# Editing a minibinder against a bacterial DUF366 domain-containing protein

The starting design is an 89-residue minibinder that rests its second and third helices against a largely helical face of a bacterial DUF366 domain-containing protein. Nothing here is measured in a lab: every structure and every outcome is a computer prediction.

Target sequence: MFTRFIDQKIDYDGSQLRPHFIYENFGLIGDAIIAFRGKASVLDHLVDLEDKKKEAFIYSEDMLHFIVEHFDLDLEKAVLRQRLLIAIIKETLEVFIDKPIVRMGDDLFIDDRKLSVSIATKSLVSTLIHTGINVKSDNAPVAAIGLKDLGLENRVEYLGRFIVQRYGMEMESINLAKAKVRGVF

Starting design: MTNKEKLEKLKEMAESDEEIDKEELMDLLVPMTFAVMKVKKGSGKKKFLNFMDYLTEITEEGEKKIKVTPELREKLKEMIKIFEEEVLN

The predicted pose of the binder on its target:
Amino acid sequence: MFTRFIDQKIDYDGSQLRPHFIYENFGLIGDAIIAFRGKASVLDHLVDLEDKKKEAFIYSEDMLHFIVEHFDLDLEKAVLRQRLLIAIIKETLEVFIDKPIVRMGDDLFIDDRKLSVSIATKSLVSTLIHTGINVKSDNAPVAAIGLKDLGLENRVEYLGRFIVQRYGMEMESINLAKAKVRGVF
Amino acid sequence: MTNKEKLEKLKEMAESDEEIDKEELMDLLVPMTFAVMKVKKGSGKKKFLNFMDYLTEITEEGEKKIKVTPELREKLKEMIKIFEEEVLN
């Protein structure tokens, strides 16, 4: 799969979580993960049905975003990949931080403060994931923590590059793992 | 690209006279840091991460080129030595 860090600021409003966004804007054709930095302000494109019913919204002034597109339509597989991405993010951050990071499903917490947002969904042609890691935690609608609070403000680009490559390597490793085994009888 | 090939490319960049491409440098440094992180014993992980902090200090967001100063060249040589000793040996 393709992996790329986009070093241009992109403000995320949820409209970017759609089929072929990565192809149309960056020319990557096929399964891909991108990372980018920017604001998050999601109200009208809110995908989570509980959040929509509660009229909740996503807001951050500075977030490290990931968008993943896989050209397969299995939503359960997309949710598993989403949680694998969250686990990769947790493992990566544990290199830099001594505080415990708690994963609860597709969420990450430090000191009971929310570090991340994430959703997996599907389109007519693909499954899609958005995951965001707070860089700044100010003005969030919930108790939040960000990479700046953890002393990682200056490593956001490196973290983004590392995580997308790590995810891509995991997908290659999975493809190898399923090809190198024999069945049991 | 093998770890040996990555190291040889990094050596070529360290010998650049004027500027190096940031994307090319990061495309080498990220997988090389992966390889160093797999080494259970050694100082390489911390030194590669400290080099990343240095790169952030000397570059602005959106910059595509990095000037090769004597300081940058010495740090690149240090990273080359660590990678060769801890990953390739």

The binder's nonpolar side chains cover target Val95, Phe96, Tyr158 and Phe162, while salt bridges reach target Arg155, Glu157 and Arg161. Each mutant is made from, and compared with, the incumbent, meaning the best design so far.

## Val30 to Ser

Q: Binder Val30, on helix 2, nestles among target Tyr158, Arg161, Phe162 and Gln165. How does serine here affect binding strength?

A: Predicted binding strength decreases, and the mutant cannot be placed reliably on the target. Serine is smaller and polar, so it probably covers this largely nonpolar spot less well.

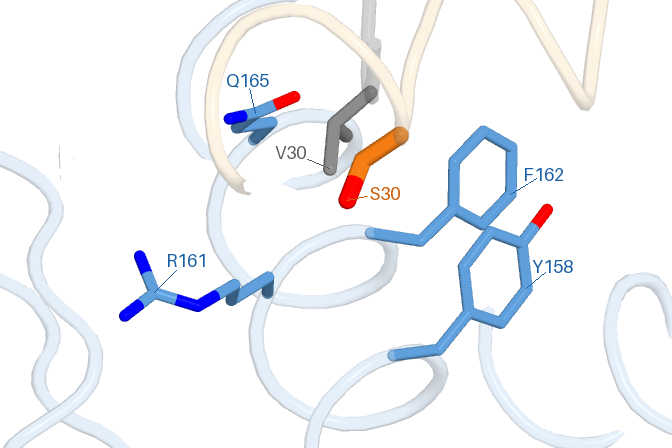
Binder Val30 to Ser, with the old side chain gray, the new one orange, and target Tyr158, Arg161, Phe162 and Gln165 blue. Dashes in these pictures mark polar contacts in a single prediction; only those that persist from model to model count as bonds in the text.

## Lys22 to Ile and Glu61 to Asn

Q: Binder Lys22, on helix 2, forms a salt bridge with target Glu157, while loop residue Glu61 has no lasting contact. Would isoleucine and asparagine in their places loosen the grip?

A: Yes, the predicted grip loosens greatly, leaving no trustworthy binding position. Isoleucine cannot form the salt bridge, a plausible cause, though the two edits are not tested separately.

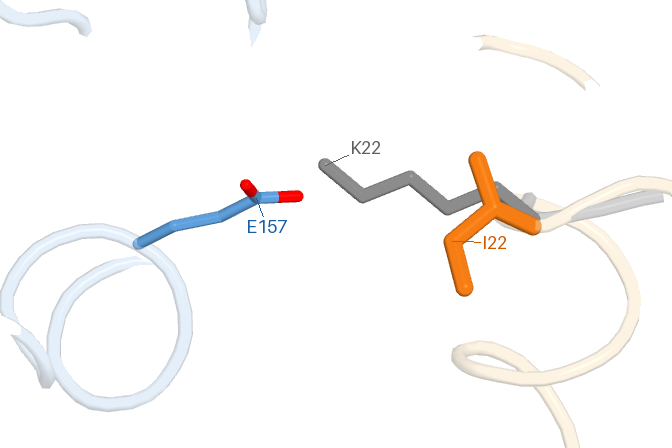
Binder Lys22 to Ile beside target Glu157, with the mutant laid onto the earlier design's pose.

## Asp27 to Ala and Val30 to Asn

Q: On binder helix 2, Asp27 makes no consistent contact, while Val30 meets target Tyr158, Arg161, Phe162 and Gln165. Which binds more tightly, the incumbent or the Ala27, Asn30 mutant?

A: The incumbent, by a wide predicted margin. The mutant's placement is uncertain. Burying a polar amide at position 30 may be costly, but the loss of Asp27 could also contribute.

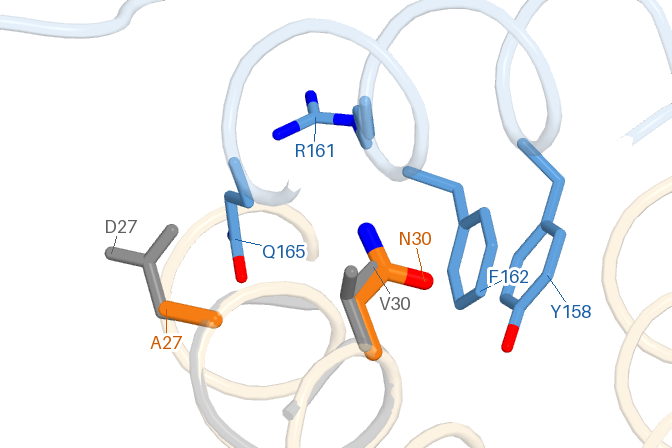
Binder Val30 to Asn and Asp27 to Ala, overlaid on the earlier pose with target Tyr158, Arg161, Phe162 and Gln165.

## Met26 to Gln

Q: Binder Met26, on helix 2, lies against target Arg161. In your view, does glutamine make the binder stick better?

A: No, predicted binding is worse, and no dependable arrangement emerges. Glutamine is similar in length but polar, which suggests that methionine's nonpolar contact with the arginine matters.

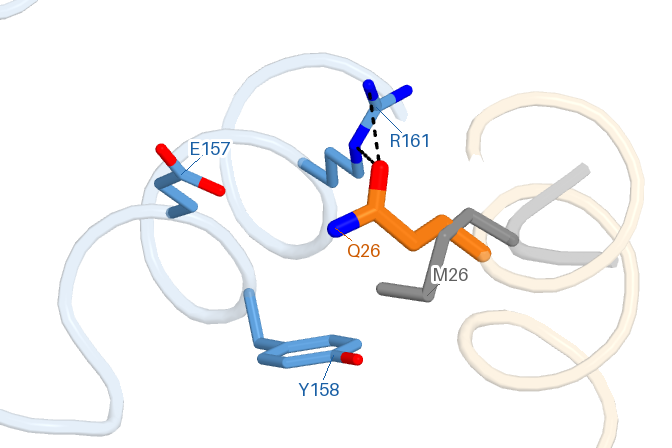
Binder Met26 to Gln with target Glu157, Tyr158 and Arg161.

## Pro31 to His and Leu49 to Asp

Q: Binder Pro31, on helix 2, grazes target Gln165, and Leu49, on helix 3, leans on target Phe96. Is the His31, Asp49 mutant worth synthesizing for tighter binding?

A: No, it is predicted to bind far worse, and how it would sit is unclear. A negative charge against a phenyl ring is a likely penalty, although the histidine may share the blame.

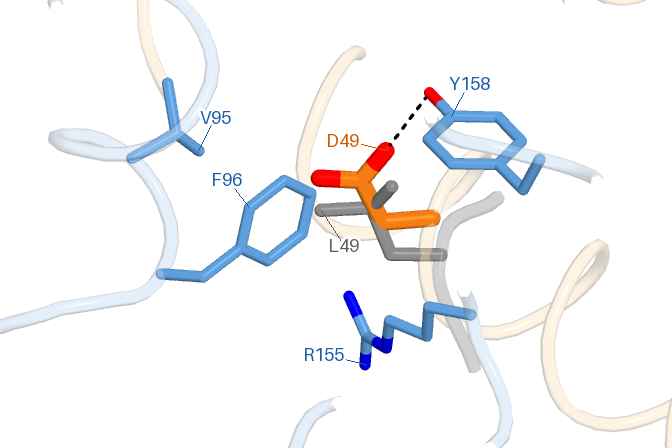
Binder Leu49 to Asp with target Val95, Phe96, Arg155 and Tyr158.

## Met37 to Phe

Q: Binder Met37, on helix 2, touches target Val95. If I introduce phenylalanine, what happens to binding?

A: Predicted binding stays about the same, so the starting design remains the incumbent. The ring reaches both target Val95 and Phe96. This position seems to tolerate either nonpolar side chain, with no evident reward for the added contact.

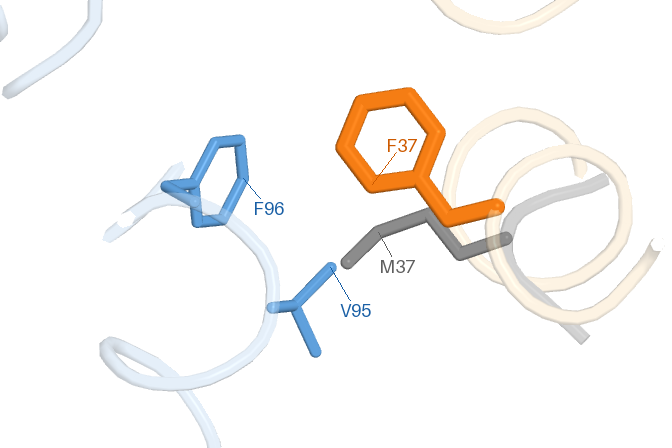
Binder Met37 to Phe with target Val95 and Phe96, the old binder laid onto the new pose.

## Glu23 to Leu and Val30 to Trp

Q: On binder helix 2, Glu23 pairs with target Arg161 near the like-charged target Asp7, and Val30 sits against target Tyr158, Arg161, Phe162 and Gln165. What is the impact of Leu23 with Trp30?

A: Computed binding strength falls sharply, with no reliable docking position. Tryptophan may be too bulky for valine's niche, and leucine gives up a salt bridge. Either could explain the loss.

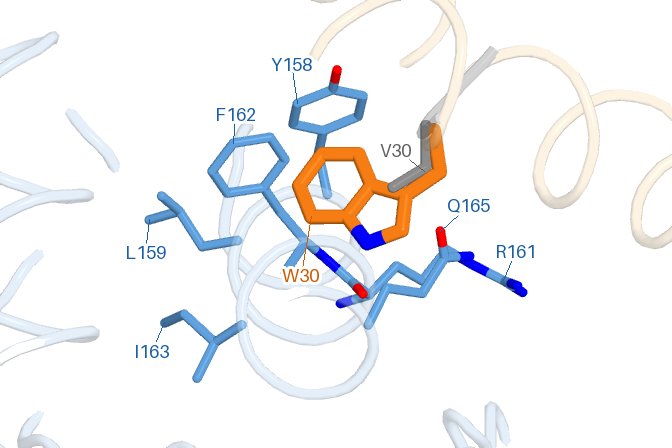
Binder Val30 to Trp, overlaid on the earlier pose among target residues including Tyr158, Arg161, Phe162 and Gln165.

## Phe34 to Leu and Met52 to Leu

Q: Binder Phe34, on helix 2, contacts target Phe162, and Met52, on helix 3, contacts target Tyr158. Would leucine at both positions cost the binder its grip?

A: No, the predicted grip tightens greatly, and this mutant becomes the incumbent. Leu34 meets target Phe162, Gln165 and Arg166, while Leu52 spans target Tyr158 and Phe162. Binder Leu49 now reaches that phenylalanine too. The leucines may let both helices close around its ring, but neither edit can be credited alone.

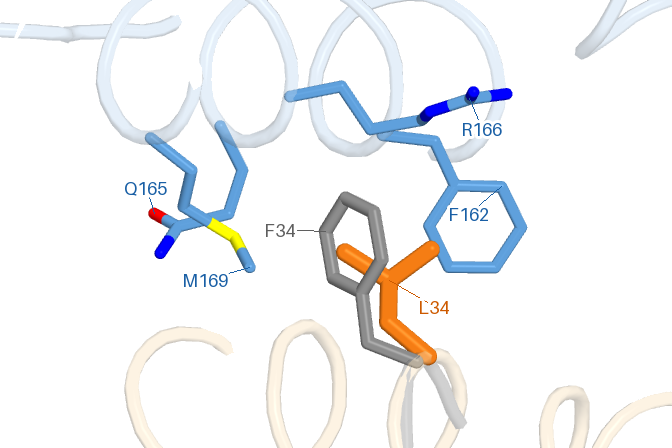
Binder Phe34 to Leu with target Phe162, Gln165, Arg166 and Met169.

## Thr56 to Val

Q: Binder Thr56, on helix 3, only brushes target Asn154 and Tyr158. Which binds more tightly, the Val56 mutant or the incumbent?

A: The mutant is predicted to, and it is carried forward. Val56 settles against target Tyr158, probably because swapping a hydroxyl for a methyl suits the aromatic ring. Elsewhere, binder Lys22 no longer lies close to the like-charged target Arg161.

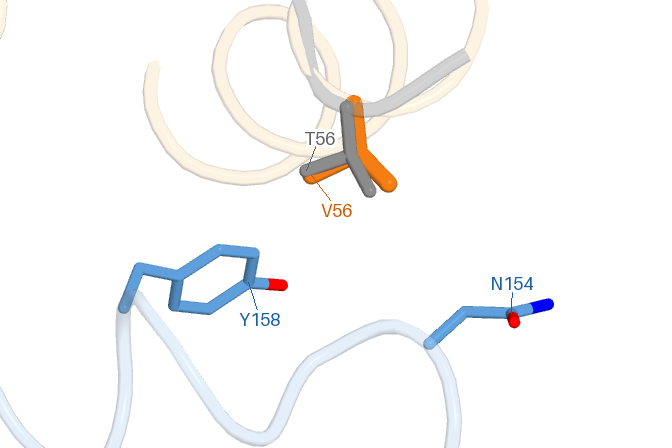
Binder Thr56 to Val with target Asn154 and Tyr158.

## Glu23 to Asp

Q: Binder Glu23, on helix 2, makes a salt bridge with target Arg161. Does the shorter aspartate help the binder stick?

A: No, modelled binding worsens, so the incumbent stands. Asp23 keeps the bridge, and binder Asp27 gains one to the same arginine. However, Asp23 lies near target Asp7 and Glu157, and repulsion may outweigh the gain in this design.

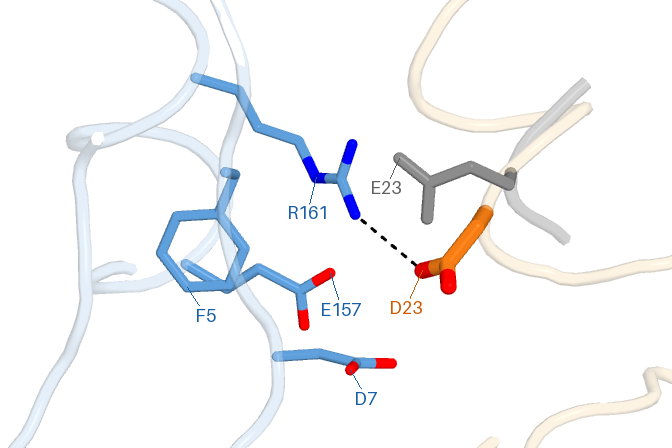
Binder Glu23 to Asp with target Phe5, Asp7, Glu157 and Arg161.

## Pro31 to Ser and Ser43 to Asp

Q: Binder Pro31, on helix 2, skims target Gln165, while loop residue Ser43 has no regular target partner. Is the Ser31, Asp43 mutant worth making for tighter binding?

A: Likely yes: predicted binding improves, and both edits are kept. Binder Ser31 and Asp27 each gain a hydrogen bond, involving backbone, to target Gln165, though binder Leu34 loses touch with it. Asp27 also pairs with target Arg161. Removing proline may let the helix sit more favorably. Asp43 makes no lasting contact, but a contribution cannot be excluded.

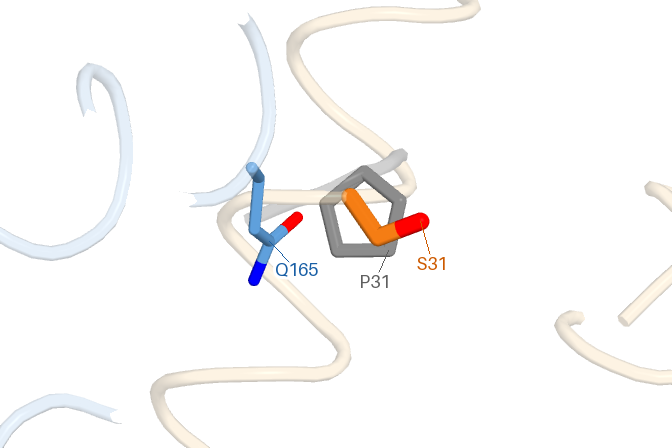
Binder Pro31 to Ser with target Gln165.

## Ser31 to Thr and Leu34 to Phe

Q: On binder helix 2, Ser31 hydrogen-bonds to target Gln165, and Leu34 rests on target Phe162 and Arg166. What happens if I introduce Thr31 and Phe34?

A: Predicted binding drops steeply. Both positions keep their partners, so the contacts do not explain it. A preference for leucine at 34 would fit the earlier gain, but both comparisons include a second edit.

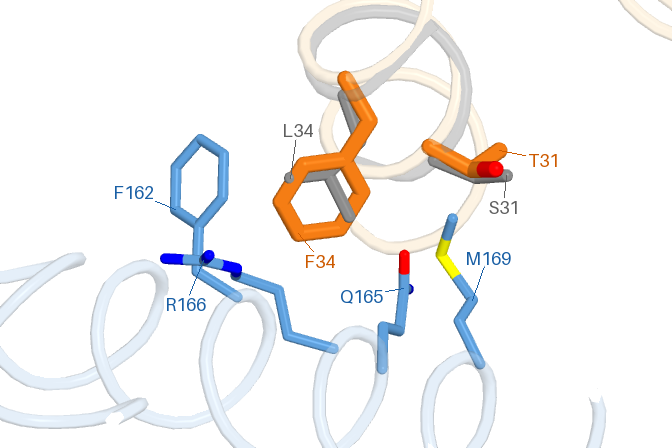
Binder Leu34 to Phe and Ser31 to Thr with target Phe162, Gln165, Arg166 and Met169.

## Met26 to Glu and Val30 to Gln

Q: On binder helix 2, Met26 and Val30 both touch target Arg161, and Val30 also meets target Phe162 and Gln165. How do Glu26 and Gln30 affect binding strength?

A: It is predicted to fall a long way, and the complex has no dependable geometry. Although glutamate could in principle pair with arginine, making both positions polar probably sacrifices important nonpolar packing.

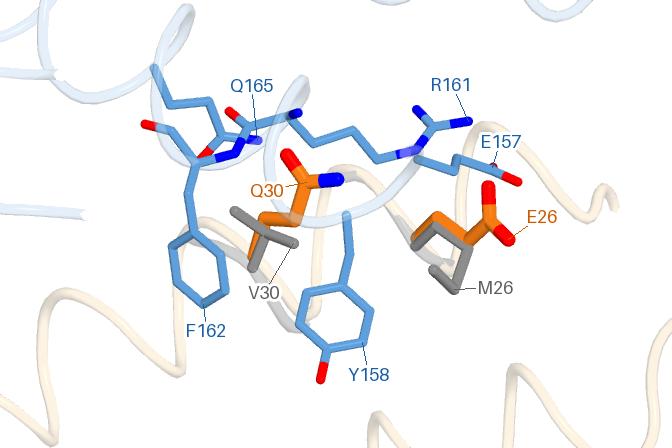
Binder Val30 to Gln and Met26 to Glu, overlaid on the earlier pose with target Glu157, Tyr158, Arg161, Phe162 and Gln165.

## Thr33 to Leu and Gly62 to Arg

Q: Binder Thr33, on helix 2, sits against target Phe162, and loop residue Gly62 just reaches target Asp7. Would the Leu33, Arg62 mutant lose grip?

A: Yes, its modelled grip loosens. Leu33 still meets target Phe162, but binder Leu49 and Leu52 lose that ring, while binder Leu34 regains target Gln165. Arg62 finds no steady partner. The larger Leu33 may crowd helix 3 away, though replacing a flexible loop glycine could matter too.

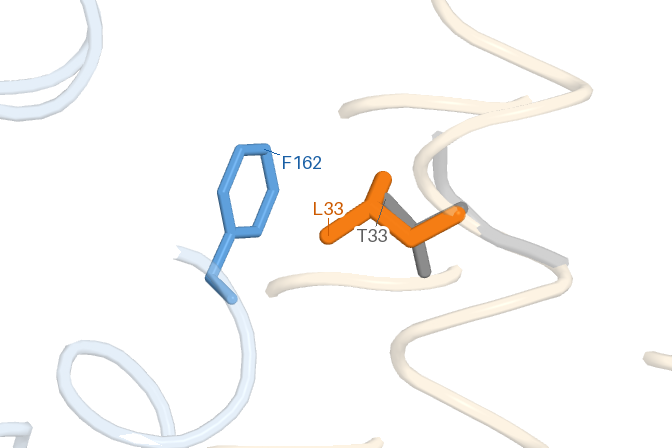
Binder Thr33 to Leu with target Phe162.

## Val30 to Glu and Ser31 to Thr

Q: On binder helix 2, Val30 contacts target Arg161, Phe162 and Gln165, and Ser31 hydrogen-bonds to that glutamine. Which binds more tightly, the incumbent or the Glu30, Thr31 mutant?

A: The prediction strongly favors the incumbent and leaves the mutant's position unresolved. Burying a charge at 30 is a likely cause. Thr31 also appears in another much weaker predicted binder, however, and is never tested alone.

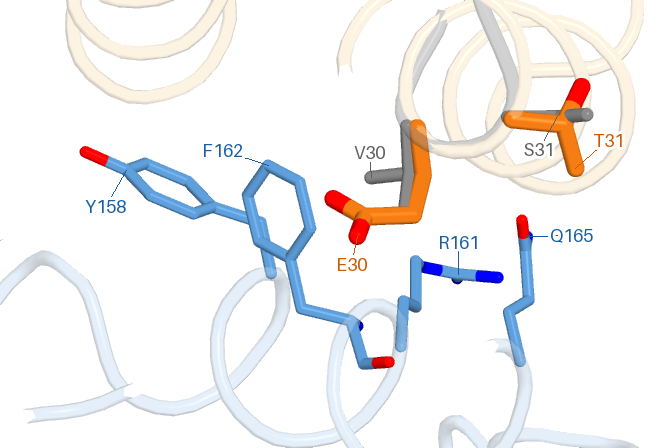
Binder Val30 to Glu and Ser31 to Thr, overlaid on the earlier pose with target Tyr158, Arg161, Phe162 and Gln165.

## Asp53 to Leu

Q: Binder Asp53, on helix 3, forms a salt bridge with target Arg155 and both touches and hydrogen-bonds to target Tyr158. Would you expect leucine to stick better?

A: No, predicted binding is far worse, with no convincing fit to the target. Leucine's side chain can make neither polar interaction, which suggests that the aspartate anchors this helix.

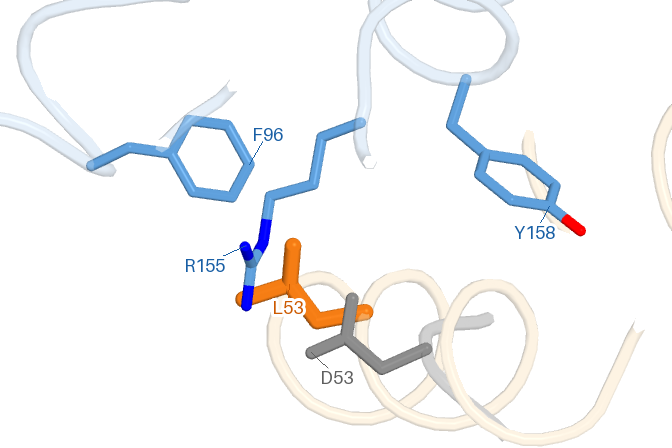
Binder Asp53 to Leu with target Phe96, Arg155 and Tyr158.

## Glu23 to Asp and Leu49 to Ile

Q: Binder Glu23, on helix 2, now only grazes target Phe5 and Arg161, while Leu49, on helix 3, contacts target Phe96 and Phe162. Is the Asp23, Ile49 mutant worth synthesizing?

A: Likely yes: it is predicted to bind better and becomes the incumbent. Asp23 bridges to target Arg161 despite nearby target Asp7 and Glu157, and Ile49 touches only target Phe96. Asp23 alone lowers predicted binding in an earlier design, where Glu23 already makes that bridge. The gain here may therefore come from restoring the bridge, from isoleucine, or from both.

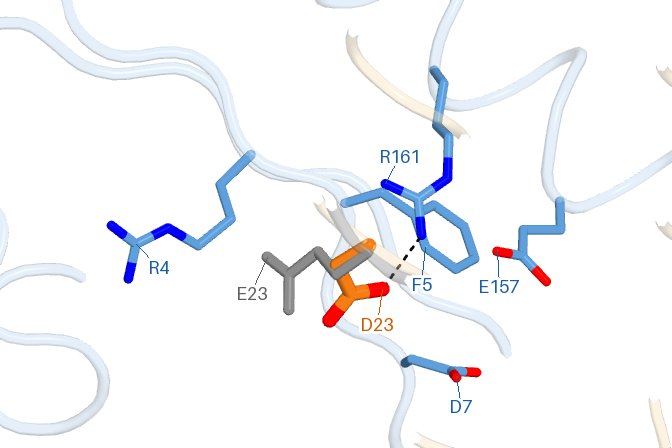
Binder Glu23 to Asp with target Arg4, Phe5, Asp7, Glu157 and Arg161.

## What this target wants from a binder

This last mutant is the best overall, with a confidently modelled interface and far better predicted binding than the start. It carries Glu23 to Asp, Pro31 to Ser, Phe34 to Leu, Ser43 to Asp, Leu49 to Ile, Met52 to Leu and Thr56 to Val.

Final design: MTNKEKLEKLKEMAESDEEIDKDELMDLLVSMTLAVMKVKKGDGKKKFINFLDYLVEITEEGEKKIKVTPELREKLKEMIKIFEEEVLN

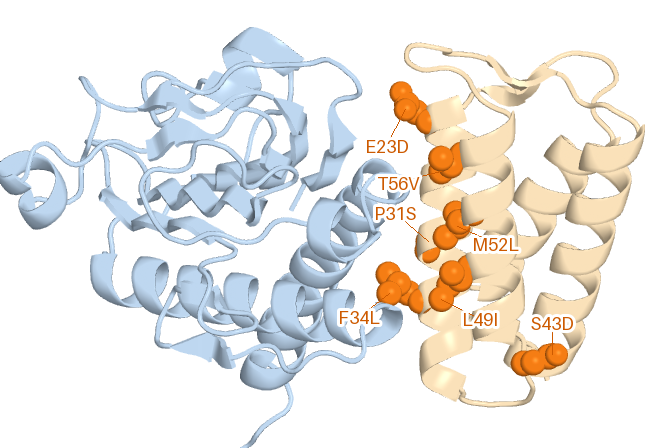
The whole final complex, with the target pale blue, the binder pale orange, and side chains that differ from the start as orange spheres.

The predictions favor modestly sized nonpolar side chains around target Tyr158 and Phe162: binder Met26, Val30, Leu34, Leu52 and Val56, with Ile49 against target Phe96. Binder Thr33 and Met37 complete this patch, and position 37 also accepts phenylalanine in the starting design.

Around that core, they favor matched polar partners. Binder Asp53 holds target Arg155 and Tyr158, binder Lys22 pairs with target Asp7 and Glu157, and binder Asp23 and Asp27 engage target Arg161. Binder Ser31 hydrogen-bonds to target Gln165. The preferred acid at position 23 appears to depend on the rest of the design.

Single edits argue most directly against polar replacements at binder positions 26 and 30 and against losing the acid at 53. With less certainty, because the edits come in pairs, the predictions also disfavor losing Lys22, placing a charge at 49, and adding bulk at 30, 31, 33 or 34.